The target is a nucleotidyltransferase domain-containing protein from Candidatus Desantisbacteria.

Target sequence: MKLFEEWQDRNEQGAKILKRCKAVLCDIVPNAELILYGSSARGKIDHESDIDILVLVNTLVDWNLTDTIRNAIYDISLEENVVISTIIREKSLWMSPDYCLLPLYQNINREGVMVK

Starting binder sequence: DIRDRFFRYLDQLDRDPELREFKRRFREYEDRFSDRQYLRFYTKLREYDRGEGDYRELLEDFERYFRQ

This is the structural model for those sequences.
Amino acid sequence: MKLFEEWQDRNEQGAKILKRCKAVLCDIVPNAELILYGSSARGKIDHESDIDILVLVNTLVDWNLTDTIRNAIYDISLEENVVISTIIREKSLWMSPDYCLLPLYQNINREGVMVK
Amino acid sequence: DIRDRFFRYLDQLDRDPELREFKRRFREYEDRFSDRQYLRFYTKLREYDRGEGDYRELLEDFERYFRQ
């Protein structure tokens, strides 16, 4: 994974948005991890690009938690005028052998940016 | 504009007859949905396309919006 500080230096507004997302997520689920992936992680965030994030949590992921997280992120998306797409996974499942073979896992492991 | 992004993405997935029918219905009612609703539509559609969502649940979710 890439260093957040290096990515942030080239993406100051994007970093502000992601830090806002991280703060809201940690209010919902303590110790939530937020990983930027996709085209934004490879380059610059602009208003025409989706911001793709993976949320890893150490608790059960059910409909209520997913809905709560997505609605909080939708609020940020609307306020910042940027589309933020969210995948929410239980960390133990994400780290399991079944997920390690998926192209998305390999891409995030290679190019992802852990938001601090 | 999230509405435009949703329709462009849905156009890319027009190989599926049921999604093609929903595209027609969405366009017929496109002014009835809020930006938050379009954001939800778009993110759910992307989740399905990435293999992270269930196709039947996607279609049921879309149908619920038309009942409103």
């Amino acid at each position: 994974m890439k260093l957040f500080e290096e990515w942030q230096d080239r993406n100051e507004q994007g970093a502000k948005i992601l830090k806002r997302c991280k703060a809201v997520l940690c209010d919902i689920v303590p110790n939530a991890e937020l990983i930027l992936y996709g085209s934004s992680a490879r380059g610059k965030i602009d208003h025409e690009s989706d911001i793709d994030i993976l949320v890893l949590v150490n608790t059960l992921v059910d409909w209520n938690l997913t809905d709560t997280i997505r609605n909080a992120i939708y609020d940020i998306s609307l306020e910042e005028n940027v589309v933020i797409s969210t995948i929410i996974r239980e960390k133990s499942l994400w780290m399991s052998p079944d997920y390690c073979l998926l192209p998305l896992y390999q891409n995030i492991n290679r190019e992802g940016v852990m938001v601090k | 504009d999230i509405r435009d992004r949703f329709f462009r993405y849905l156009d890319q997935l027009d190989r599926d007859p049921e999604l093609r029918e929903f595209k027609r219905r969405f366009r017929e009612y496109e002014d009835r949905f809020s930006d938050r609703q379009y954001l939800r539509f778009y993110t759910k559609l992307r989740e399905y396309d990435r293999g992270e969502g269930d196709y039947r649940e996607l279609l049921e979710d879309f149908e619920r919006y038309f009942r409103q």

All structures and binding outcomes described here are computed predictions, not measurements.

## Trial 1: Glu47→Asp

This swap shortens binder Glu47, a helix 3 residue salt-bridged to target Arg70. Carrying it, the binder is predicted to bind like the starting design, which remains the baseline. Asp47 keeps the bridge, suggesting that charge matters more than length here.

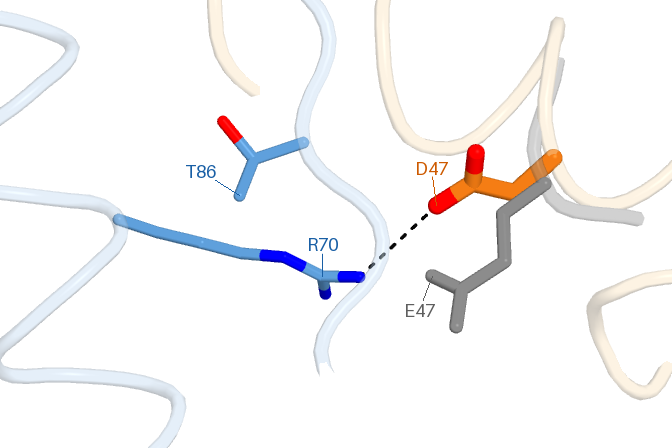
Glu47→Asp beside target Arg70 and Thr86, with the old side chain gray, the new one orange and target residues blue. The close-ups each come from a single predicted structure, whose polar contacts are dashed; only those that persist from model to model count as bonds in the text.

## Trial 2: Leu39→Thr

Binder Leu39, in helix 3, rests against target Tyr74 and Val83. Its swap to threonine is predicted to be affinity-reducing. The variant cannot be placed reliably, but a smaller, more polar side chain probably covers this hydrophobic patch poorly.

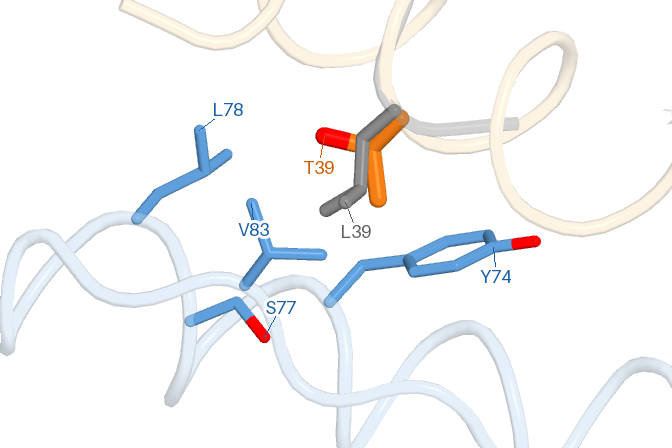
Leu39→Thr overlaid on the baseline pose, with target Tyr74, Ser77, Leu78 and Val83.

## Trial 3: Arg36→Thr and Lys44→Glu

In helix 3, binder Arg36 hydrogen-bonds to target Asn71, pairs with Asp75 and touches Leu78, while binder Lys44 lies near the like-charged target Arg70. With both swaps, the binder is expected to hold the target less firmly. No dependable pose emerges. Losing the Arg36 contacts may outweigh any relief of repulsion, though the two effects cannot be separated.

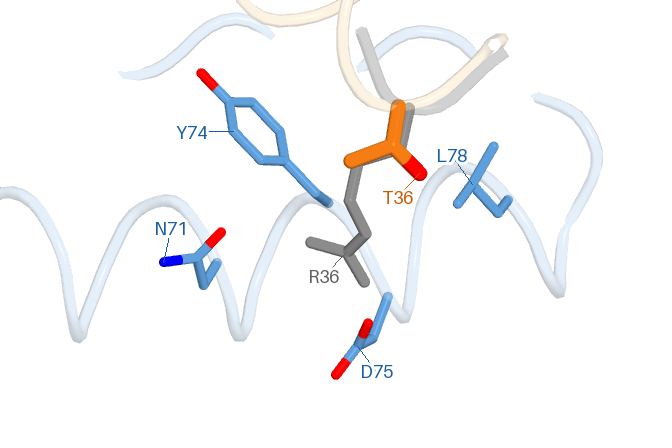
Arg36→Thr overlaid on the baseline pose, with target Asn71, Tyr74, Asp75 and Leu78.

## Trial 4: Leu39→Phe

An aromatic ring replaces the binder leucine that meets target Tyr74 and Val83. The variant's affinity is estimated to be lower than the baseline's. Its pose is uncertain, but since threonine also fares worse, the site seems to prefer leucine's size and shape as well as its hydrophobicity.

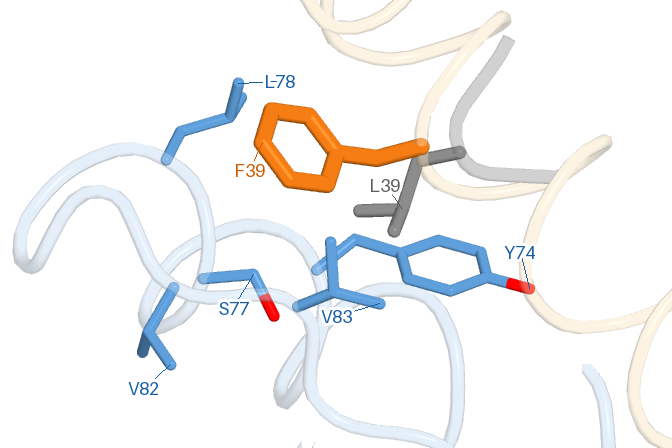
Leu39→Phe near target Tyr74, Leu78 and Val83.

## Trial 5: Arg36→Asp

This swap reverses the charge of binder Arg36, the partner of target Asp75. Carrying it, the binder is predicted to bind worse than the baseline. The new contacts are unresolved, although an aspartate would forfeit the salt bridge and could repel Asp75.

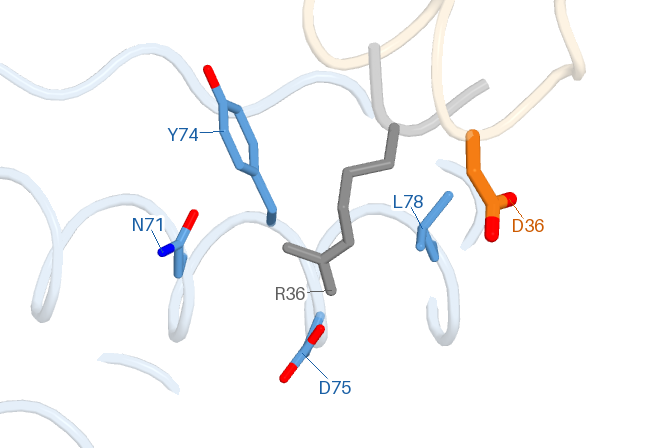
Arg36→Asp near target Asn71, Tyr74, Asp75 and Leu78.

## Trial 6: Thr43→Asp

Binder Thr43, in helix 3, hydrogen-bonds to target Tyr74. Its swap to aspartate is predicted to be strongly affinity-enhancing, and the variant becomes the baseline. Asp43 retains that bond, forms a salt bridge with target Arg70 and nestles against both residues. It also hydrogen-bonds to target Ser85 and the Thr86 backbone. The carboxylate probably suits this site because a positive charge and several hydrogen-bond donors converge on it.

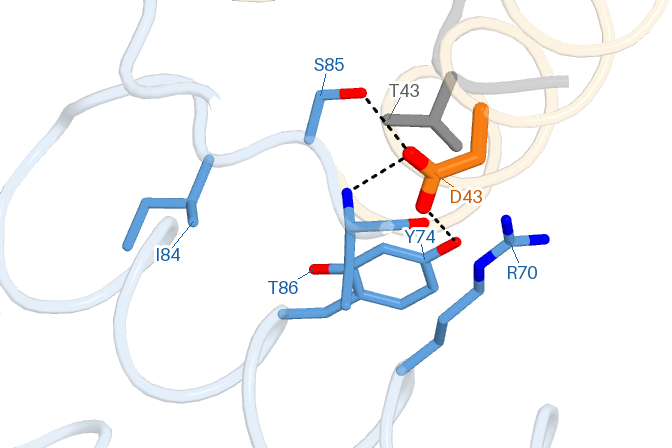
Thr43→Asp among target Arg70, Tyr74, Ser85 and Thr86.

## Trial 7: Arg40→Leu

Binder Arg40, in helix 3, forms a salt bridge with target Asp67 and leans on Tyr74. With leucine there, the binder is expected to hold the target about as firmly, and the baseline stands. Leu40 keeps only the Tyr74 contact, suggesting that the bridge contributes little.

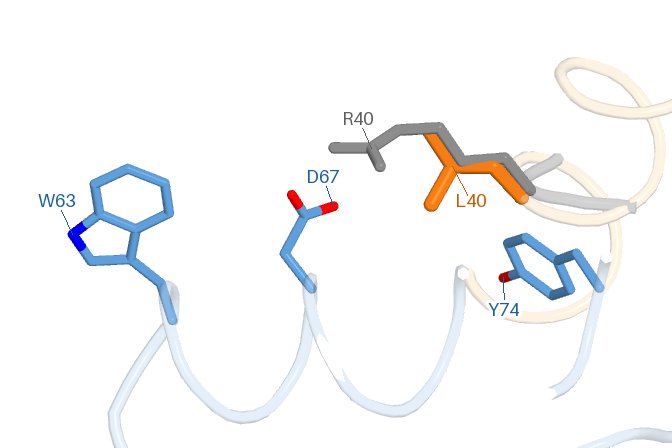
Arg40→Leu near target Trp63, Asp67 and Tyr74.

## Trial 8: Asp43→Val

Valine replaces binder Asp43, which engages target Arg70, Tyr74, Ser85 and Thr86. The variant's affinity is estimated to be far below the baseline's. Val43 merely rests against target Ser85. Although similar in size to threonine and aspartate, its side chain makes no hydrogen bonds, which points to polar bonding as this position's main contribution.

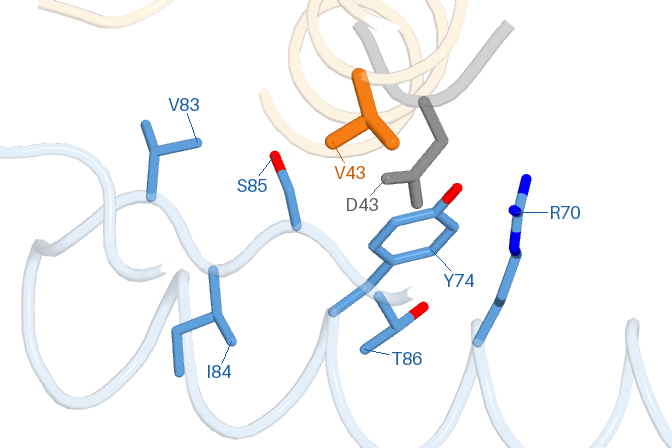
Asp43→Val among target Arg70, Tyr74, Ser85 and Thr86.

## Trial 9: Glu52→Leu

Binder Glu52, in the loop after helix 3, pairs with target Arg89 in the baseline. Carrying leucine instead, the binder is predicted to bind better, and the swap is kept. Leu52 lies against target Ile87 and Leu104, while binder Glu47 picks up a salt bridge to target Arg89. The likely benefit is that hydrophobic surface is covered without leaving Arg89 unpaired.

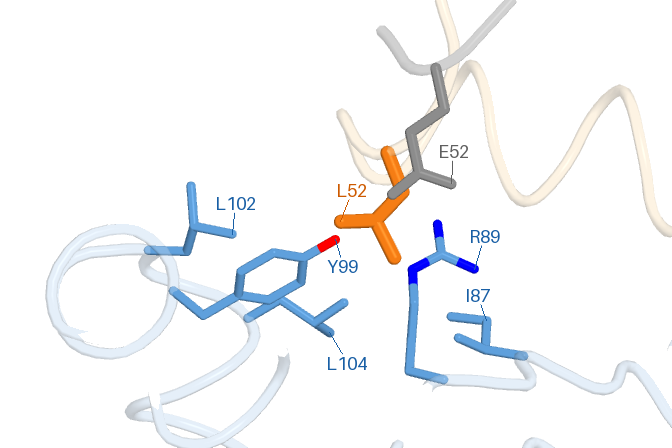
Glu52→Leu near target Ile87, Arg89, Tyr99 and Leu104.

## Trial 10: Asp35→Tyr and Glu47→Lys

In helix 3, binder Asp35 only grazes target Leu78, whereas binder Glu47 bridges target Arg70 and Arg89. Together, the swaps are predicted to be strongly affinity-reducing. The variant has no trustworthy pose. Placing lysine near two arginines is the likelier cause, but a penalty from the tyrosine cannot be excluded.

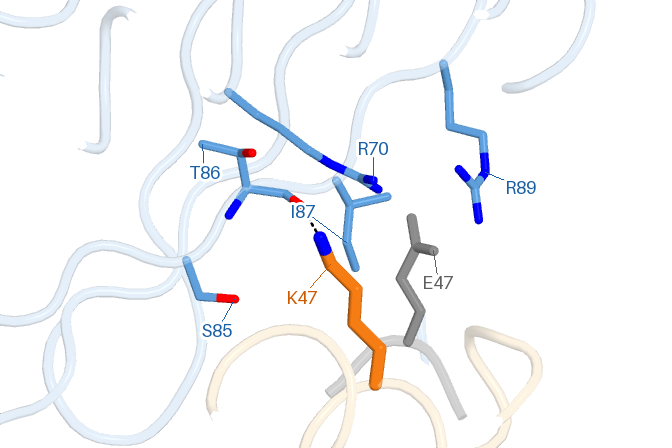
Glu47→Lys near target Arg70, Ile87 and Arg89.

## Trial 11: Asp14→Ser

Binder Asp14 sits in a loop and has no lasting contact with the target. With serine there, the binder is expected to hold on about as firmly, so the baseline is unchanged. Ser14 also stays clear of the target, which probably explains the neutral result.

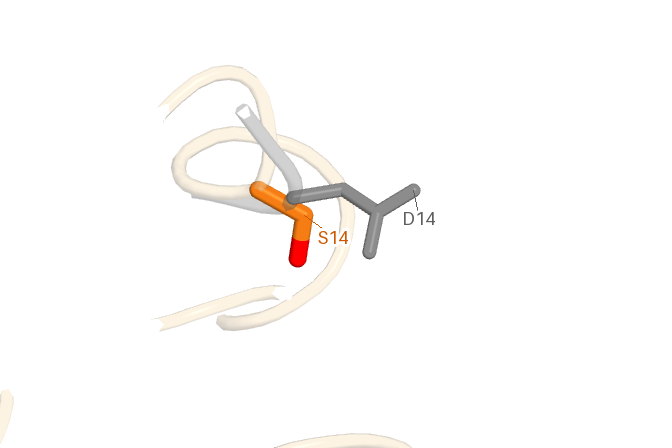
Asp14→Ser, with no target residue near enough to draw.

## Trial 12: Arg5→Ser and Arg50→His

Binder Arg5, in helix 1, hydrogen-bonds to the backbone of target His47 and touches Glu48 and Val83. Binder Arg50, in helix 3, pairs with target Asp52 and touches Leu104. The double variant's affinity is estimated to be higher than the baseline's, and both swaps are carried forward.

Ser5 hydrogen-bonds to target Asp50 and still meets Val83, while His50 sits against target Tyr37 and Leu104. Nearby, binder Leu52 trades target Leu104 for Tyr99, and binder Asp43 loses its bond to target Ser85. Binder Ile2 and Tyr42 gain contacts with target Val83 and Ser85, respectively. Shorter side chains may let the helices settle more closely, but neither swap can be credited alone.

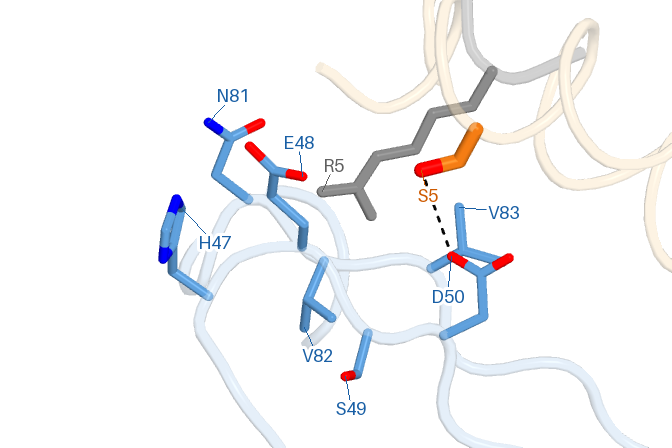
Arg5→Ser near target His47, Glu48, Asp50 and Val83.

## Trial 13: Arg36→Gln

Neutral glutamine replaces binder Arg36, which bonds with target Asn71 and Asp75 and lies along Tyr74 and Leu78. Carrying this swap, the binder is predicted to bind far worse than the baseline. Gln36 just brushes target Asn71, and binder Leu39 loses contact with target Ser77, Leu78 and Val83. Arginine's charge and reach appear to secure the neighboring hydrophobic packing, consistent with the threonine and aspartate results.

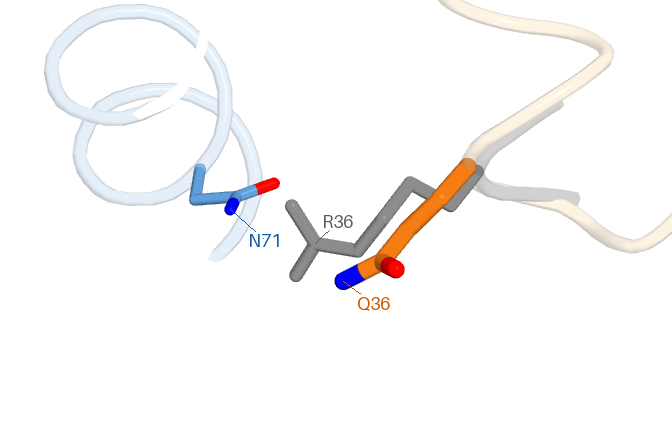
Arg36→Gln near target Asn71, with the baseline binder overlaid on the new pose.

## Trial 14: Tyr42→Glu

Binder Tyr42, in helix 3, hydrogen-bonds to target Asp50 and presses against it, Val83 and Ser85. Its swap to glutamate is predicted to be affinity-reducing. Glu42 gives up those contacts and brings a negative charge near target Asp50. Binder Arg46 gains a salt bridge to that aspartate and contacts with target Ser85, apparently too little to compensate.

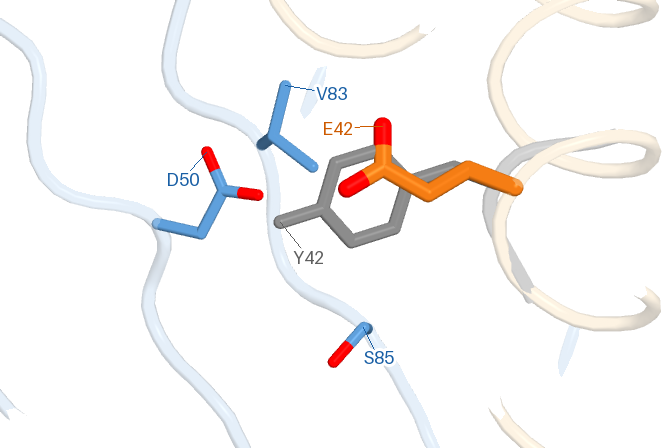
Tyr42→Glu near target Asp50, Val83 and Ser85.

## Trial 15: Arg40→Ala and Arg46→Pro

In helix 3, binder Arg40 now hydrogen-bonds to target Asn71 and leans on Tyr74, while binder Arg46 pairs with target Asp52. With both swaps, the binder is expected to hold the target much less firmly. Its placement is unreliable. Proline may distort the main binding helix, although losing either arginine's contacts could also contribute.

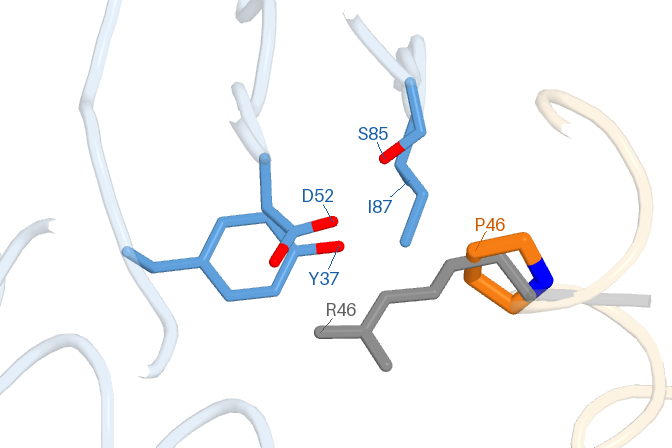
Arg46→Pro overlaid on the baseline pose, with target Tyr37, Asp52, Ser85 and Ile87.

## Trial 16: Asp1→Ile

Asp1, at the binder's N-terminus, scarcely reaches target Asn81. The isoleucine variant's affinity is estimated to be lower than the baseline's. Ile1 makes fuller contact with Asn81, so the contacts do not explain the decline.

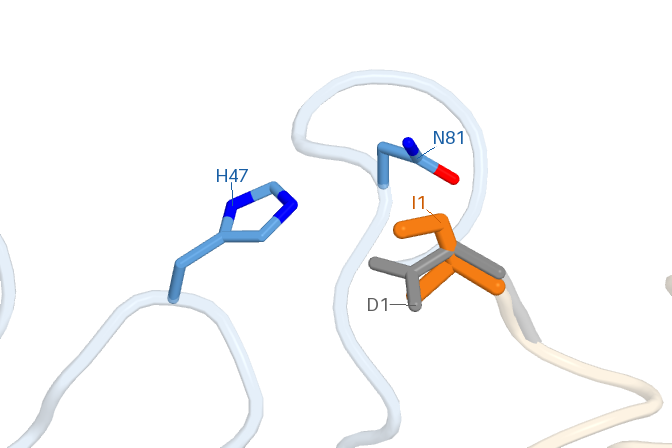
Asp1→Ile near target His47 and Asn81.

## Overall best design

The best design is the trial 12 variant, which carries Arg5→Ser, Thr43→Asp, Arg50→His and Glu52→Leu. Its interface is modelled with confidence, and it is predicted to bind far better than the starting design.

Final binder sequence: DIRDSFFRYLDQLDRDPELREFKRRFREYEDRFSDRQYLRFYDKLREYDHGLGDYRELLEDFERYFRQ

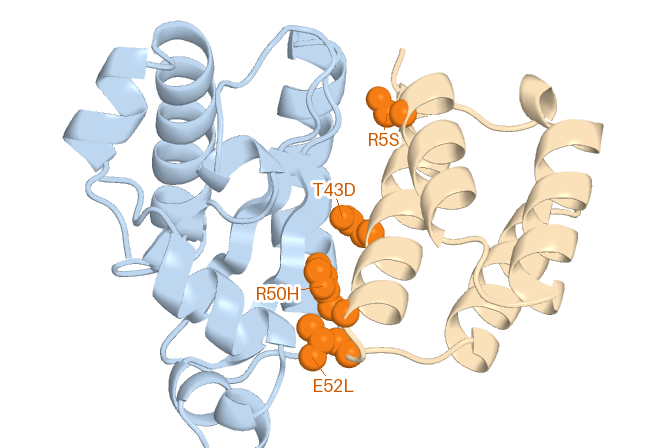
The final complex, with the target pale blue, the binder pale orange and side chains that differ from the start as orange spheres.

## What the target wants from a binder

The predictions favor an unbroken helix 3 centered on Asp43, whose carboxylate engages target Arg70, Tyr74 and the Thr86 backbone. Around it, they favor arginine at binder position 36 for target Asn71 and Asp75, leucine at 39 for the target's Tyr74, Leu78 and Val83 patch, and tyrosine at 42 for target Asp50. An acidic residue at binder position 47 complements the target's nearby arginines, and binder Arg46 pairs with target Asp52.

At the edges, they favor leucine at binder position 52 against target Ile87 and Tyr99, along with binder Ser5 and His50, which are assessed only as a pair. Binder position 40 tolerates leucine, and position 14 tolerates serine.

They disfavor replacing binder Arg36 with shorter polar or acidic residues, as well as threonine or phenylalanine at 39, glutamate at 42, valine at 43 and isoleucine at 1. Proline at 46 and lysine at 47 also look unfavorable, though each is seen only alongside another swap.